Engineer: The surface this nanobody covers is a patch of helices and loops on a BON domain-containing protein from Alphaproteobacteria.

The target sequence is: MTVRADGAILLEGECPVEDSEALVQALQDSPGRVIDWTGATRLHTSVVQVVLLAERQVIGPCGDPFVARWIEPSMVAASVVEG

The starting binder is: EVQLVESGGGLVQPGGSLRLSCAASGFTFSDALMSWVRQAPGKGLEWVAVIIGDGSYIDYVDSVKGRFTISRDNAKKSLYLQMNSLRAEDTAVYYCARFVATRSGDTYIYKMVRGQGTLVTVSS

Analyst: The structures and binding effects we discuss are all predictions, not measurements. Numbering runs sequentially along each chain, with no antibody scheme. Mutations are always in the binder, and each candidate is compared with the parent sequence, the best design so far.

Engineer: Take L33I, F99M and Y110N. In CDR1, Leu33 grazes target Trp70. In CDR3, Phe99 rests against target Leu52 and Leu53, and Tyr110 against target Trp37, Leu52, Val58 and Ile71. Is predicted binding lower or higher?

Analyst: Lower, and the complex is too uncertain to read contacts from. Removing aromatic rings from a hydrophobic patch is a plausible cause, but no single mutation can be blamed.

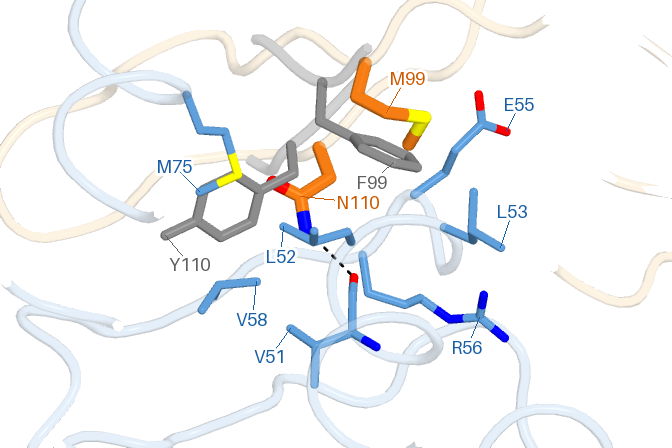
Y110N and F99M, with old side chains gray, new ones orange, and target residues including Leu52, Leu53 and Val58 blue. In every panel, a dashed line is a polar contact in that particular model; the text counts only contacts that most of the models share.

Engineer: F99Y alone adds a hydroxyl to the ring touching target Leu52 and Leu53. Does it improve binding?

Analyst: No, it's predicted to be roughly neutral. Tyr99 keeps those contacts and reaches target Met75, suggesting that the hydroxyl fits but adds little. Phe99 stays.

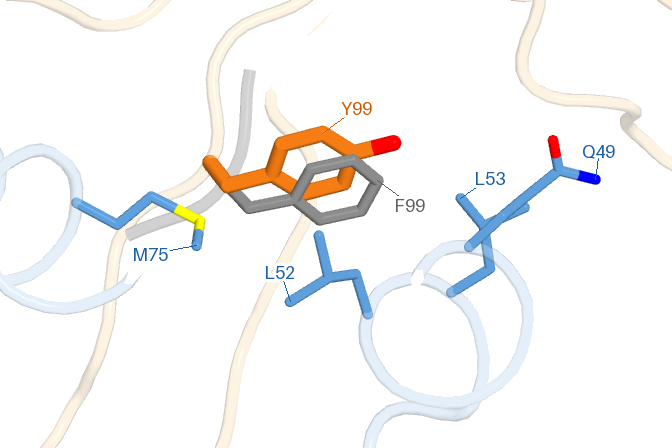
F99Y beside target Gln49, Leu52, Leu53 and Met75.

Engineer: In CDR3, Arg103 has no stable contact, Tyr108 pairs its backbone with target Val58 and lies against target Gly60, and Tyr110 covers the hydrophobic patch. Verdict on R103Y, Y108H and Y110L?

Analyst: Detrimental, by prediction, with no reliable placement of the binder. Both candidates that remove the ring at 110 fare worse, which hints that it matters, though other mutations accompany each.

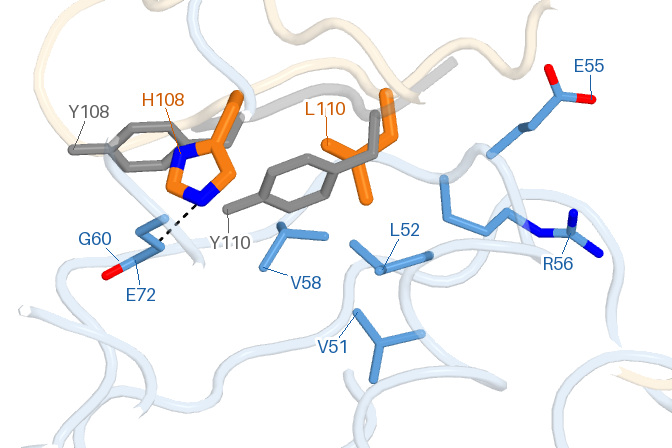
Y110L and Y108H near target Leu52, Val58, Gly60 and Glu72.

Engineer: Phe27 in CDR1 makes no lasting contact with the target. Would F27R be a step backward?

Analyst: No, the prediction is more like standing still. Arg27 finds no steady partner either, probably because the position lies outside the interface.

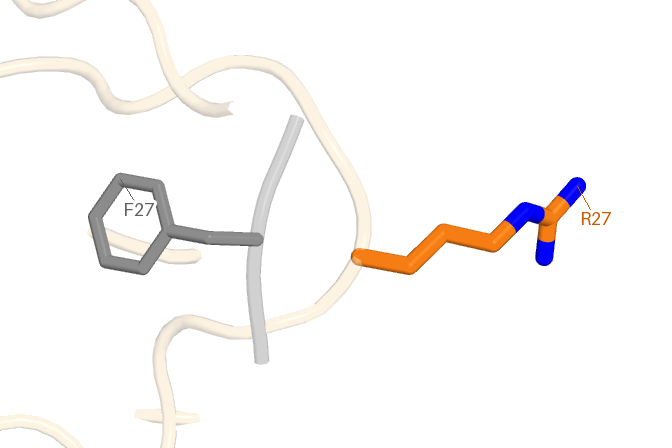
F27R, with the old binder laid onto the new pose and no target residue close enough to draw.

Engineer: In CDR3, Val100 touches target Ala78, and the Asp106 backbone hydrogen-bonds to that of target Gly60. Up, down or flat: modelled binding after V100A and D106N?

Analyst: Flat. Ala100 only brushes target Met75 and Val76, while Asn106 keeps the backbone bond, which presumably doesn't need the side chain's charge. The parent sequence is still the starting one.

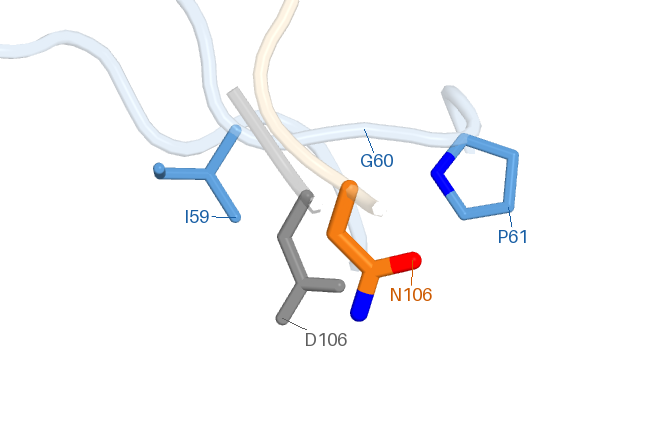
D106N beside target Ile59, Gly60 and Pro61.

Engineer: L33M replaces the CDR1 leucine that skims target Trp70. Is computed binding lower or higher?

Analyst: Higher, so L33M joins the parent sequence. Met33 settles against target Ile71, although binder Ile52 loses its contact with target Trp70. The longer, unbranched side chain probably reaches hydrophobic surface that leucine misses.

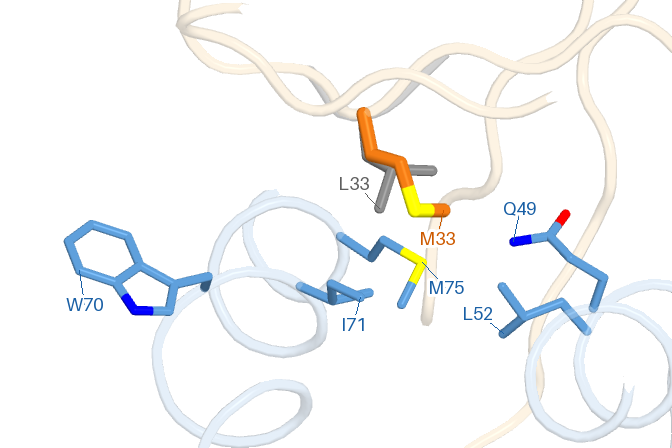
L33M among target Gln49, Leu52, Trp70, Ile71 and Met75.

Engineer: Asp59 in CDR2 hydrogen-bonds to target Thr45. Ala101 in CDR3 now touches target Met75 and Val76, pairing backbones with the former, and Tyr108 lies over target Gly60, Pro61 and Val76. Do D59S, A101F and Y108H improve binding?

Analyst: No, they make predicted binding worse. Ser59 touches target Thr45 without the hydrogen bond, and His108 retains only the backbone bond to target Val58. Phe101 spreads over target Met75 to Ala77 and pairs backbones with target Ala78. The losses at 59 and 108 may outweigh that added contact.

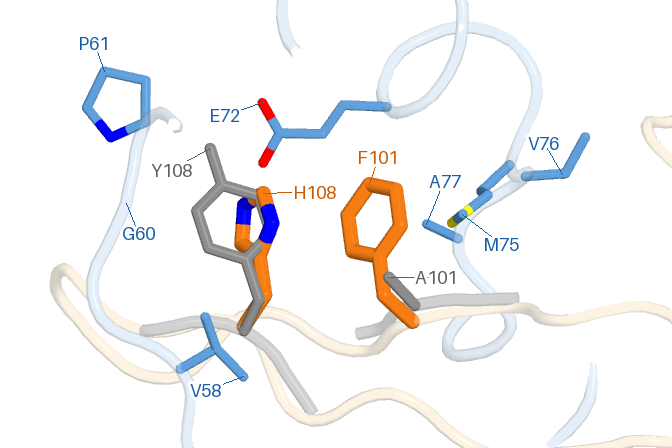
Y108H and A101F near target Val58, Gly60, Met75 and Val76.

Engineer: Val100 now only grazes target Met75. Verdict on V100L?

Analyst: Neutral in the prediction, so it isn't kept. Leu100 merely skims target Met75 and Ala77, while contacts elsewhere are both gained and lost. There seems to be no pocket here for the extra bulk.

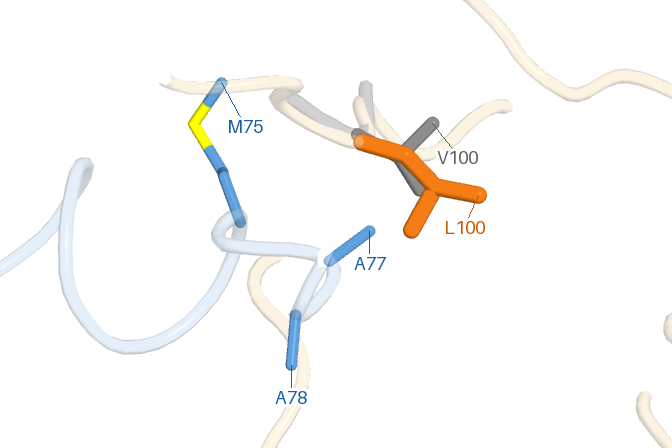
V100L beside target Met75, Ala77 and Ala78.

Engineer: D59T alone replaces the aspartate that touches and hydrogen-bonds to target Thr45. Would that be a step backward?

Analyst: Yes, modelled binding worsens. Thr59 has no consistent target contact. Its short, branched side chain probably cannot put an oxygen where aspartate does.

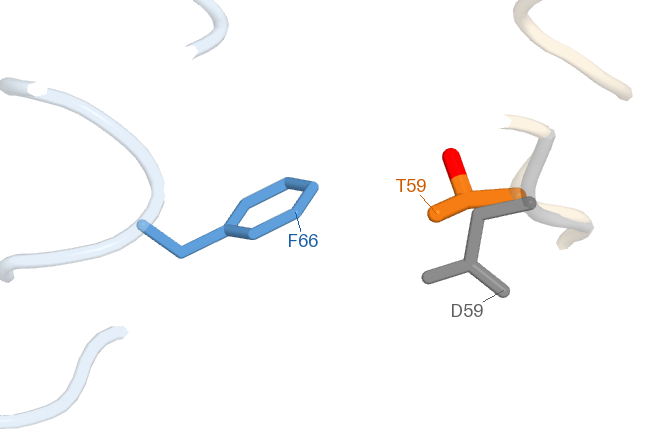
D59T with target Phe66, the old binder laid onto the new pose.

Engineer: D59E keeps the charge facing target Thr45 and adds a carbon. Is predicted binding up, down or flat?

Analyst: Down. Glu59 still touches that threonine but loses the hydrogen bond. Charge alone seems insufficient, and the polar group probably needs aspartate's reach. Asp59 stays.

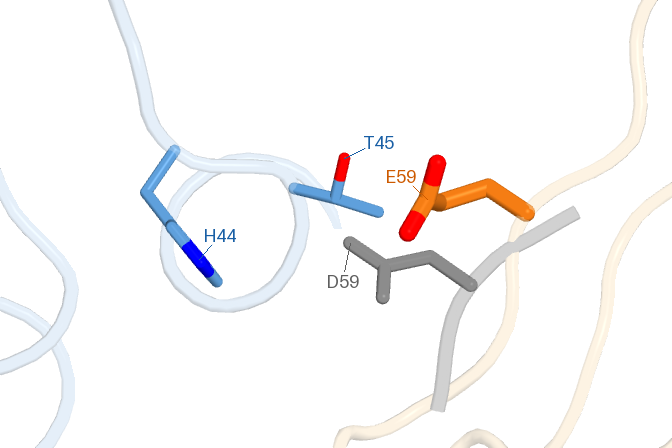
D59E beside target His44 and Thr45.

Engineer: In CDR3, Arg98 has no steady partner, while Ala101 sits against target Met75 and Val76. Is binding lower or higher after R98I and A101S?

Analyst: Neither; it's computed to be essentially the same. Ile98 touches target Val76, and Ser101 pairs its backbone with target Val76 and Ala78. Further backbone bonds appear nearby, but Tyr108 loses target Val76. The new contacts don't explain the lack of gain, and neither mutation is kept.

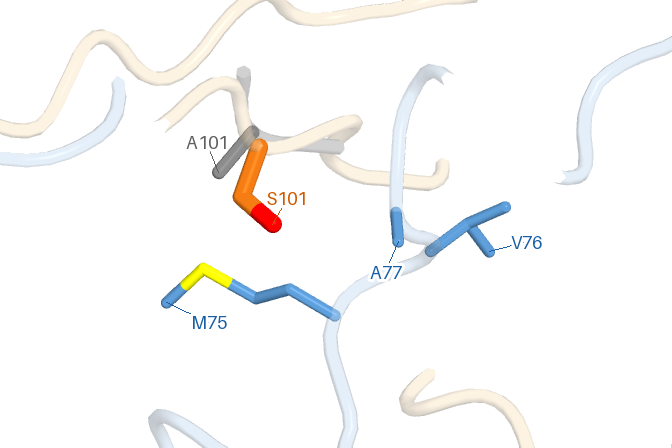
A101S beside target Met75, Val76 and Ala77.

Engineer: Tyr57 in CDR2 hydrogen-bonds to target Thr45 and leans on target Phe66. In CDR3, Asp106 pairs backbones with target Gly60, and Thr107 touches target Gln57. Do Y57F, D106N and T107R improve binding?

Analyst: Yes, the prediction improves, and all three enter the parent sequence. Phe57 keeps the ring contact without the hydrogen bond, and Asn106 keeps its backbone pairing. Arg107 hydrogen-bonds to target Gln57 and lies against target Ile59. Its long chain and polar tip make it a plausible contributor, but no candidate isolates it.

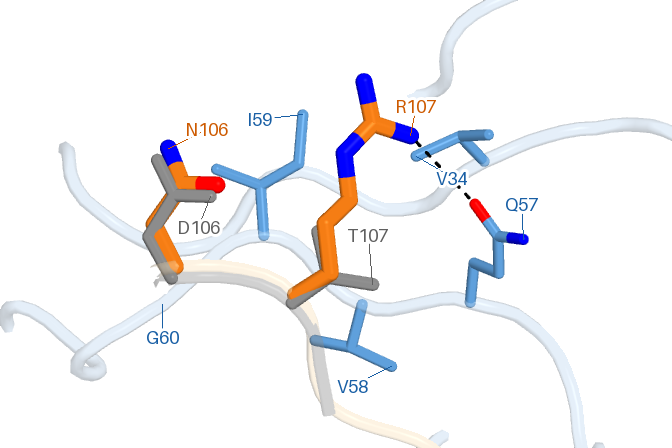
T107R and D106N near target Val34, Gln57, Ile59 and Gly60.

Engineer: Met33 touches target Ile71, and Phe57 touches target Phe66. Verdict on M33Y with the reversion F57Y?

Analyst: Beneficial, as modelled, and both are carried forward. Tyr33 nestles against target Gln49, Ile71 and Met75, hydrogen-bonds to that glutamine, and makes a backbone hydrogen bond with target Ser74. Tyr57 regains its bond to target Thr45, and binder Val50 now meets target Thr45 and Gln49. A ring with a hydroxyl seems suited to the partly polar surface facing position 33, though the two mutations may share the credit.

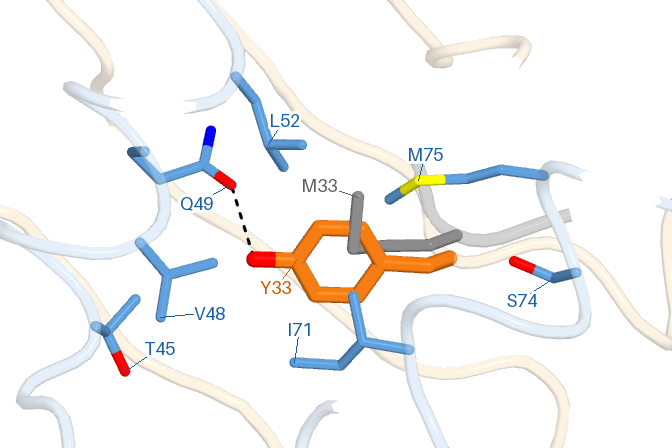
M33Y among target Gln49, Ile71, Ser74 and Met75.

Engineer: Asp59 bonds to target Thr45, and Tyr108 covers target Gly60 and Pro61. Tyr110 touches target Trp37, Leu52, Val58, Glu72 and Met75, hydrogen-bonding to the glutamate. Would D59N, Y108R and Y110F be a step backward?

Analyst: No, predicted binding stands about still, and the parent sequence is unchanged. Asn59, shaped like aspartate, preserves the hydrogen bond. Phe110 keeps the packing but loses the bond to target Glu72, which forms a salt bridge with Arg108. Each mutation may be tolerated, or gains and losses may cancel.

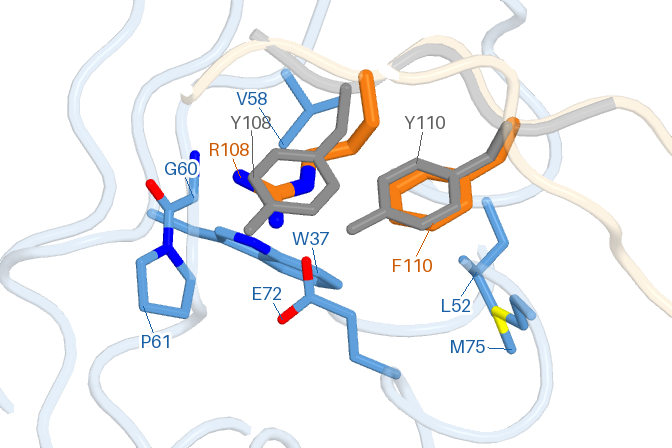
Y110F and Y108R near target Trp37, Leu52, Val58 and Glu72.

Engineer: A101Y, Y108D and Y110F change those same tyrosines, plus the alanine paired with target Met75. Is expected binding up, down or flat?

Analyst: Down. Tyr101 adds contacts, but Asp108 gives up tyrosine's packing and puts a negative charge near target Glu72, which Phe110 no longer touches. Binder Asn106 also loses its backbone bond. Since Y110F also appears in the neutral candidate with Arg108, charge repulsion is a reasonable suspect, though bulk at 101 could contribute.

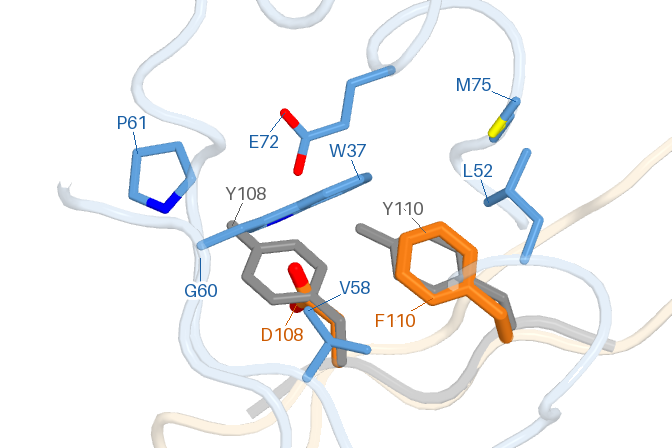
Y110F and Y108D near target Trp37, Val58, Gly60 and Glu72.

Engineer: Tyr33 bonds to target Gln49 and Ser74, and Phe99 rests on target Leu52, Leu53 and Met75. Is predicted binding lower or higher after Y33M and F99L?

Analyst: Lower. Met33 makes only glancing contacts, while Leu99 keeps target Leu52 but trades target Leu53 and Met75 for Ile71 and Ser74. Binder Ala101 loses its backbone bond too. Removing both rings probably loosens the fit, though their effects can't be separated.

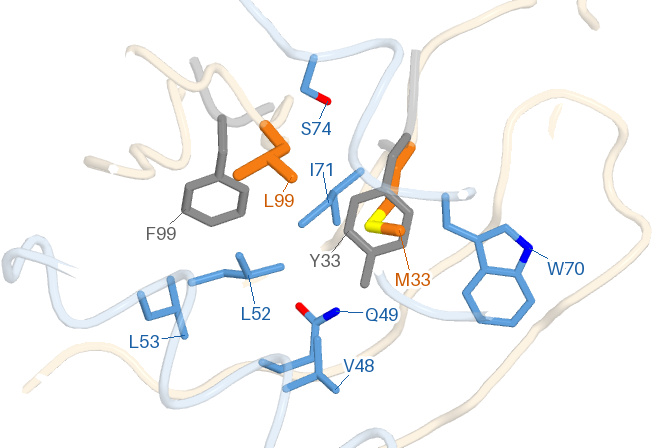
Y33M and F99L among target Gln49, Leu52, Leu53 and Ile71.

Engineer: Which design comes out best overall?

Analyst: The one produced by M33Y and F57Y. It is predicted to bind far better than the start, and its net mutations are L33Y, D106N and T107R.

Its sequence is: EVQLVESGGGLVQPGGSLRLSCAASGFTFSDAYMSWVRQAPGKGLEWVAVIIGDGSYIDYVDSVKGRFTISRDNAKKSLYLQMNSLRAEDTAVYYCARFVATRSGNRYIYKMVRGQGTLVTVSS

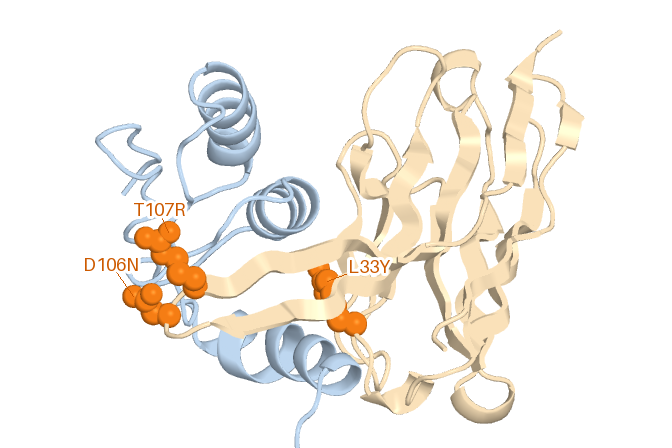
The final complex, with the target pale blue, the binder pale orange and side chains that differ from the start as orange spheres.

Engineer: So what does this target want from a binder?

Analyst: The predictions favor aromatic rings at binder positions 33, 99 and 110, over the hydrophobic surface of target Trp37, Leu52, Leu53, Val58, Ile71 and Met75. Tyrosine at 33 also supplies a hydrogen bond to target Gln49. Around target Thr45, they favor keeping framework Trp47 for packing, and Tyr57 and Asp59 for hydrogen bonds. Asparagine may also serve at 59, but threonine and glutamate each weaken predicted binding.

In CDR3, the favored design pairs the backbones of binder 101, 106 and 108 with target Met75, Gly60 and Val58, and offers a long, polar arginine at 107 to target Gln57 and Ile59. Combined mutations argue, less directly, against removing the central rings, placing a large ring at 101, or putting an acid near target Glu72. The changes tried at binder 27 and 100 offer no predicted gain.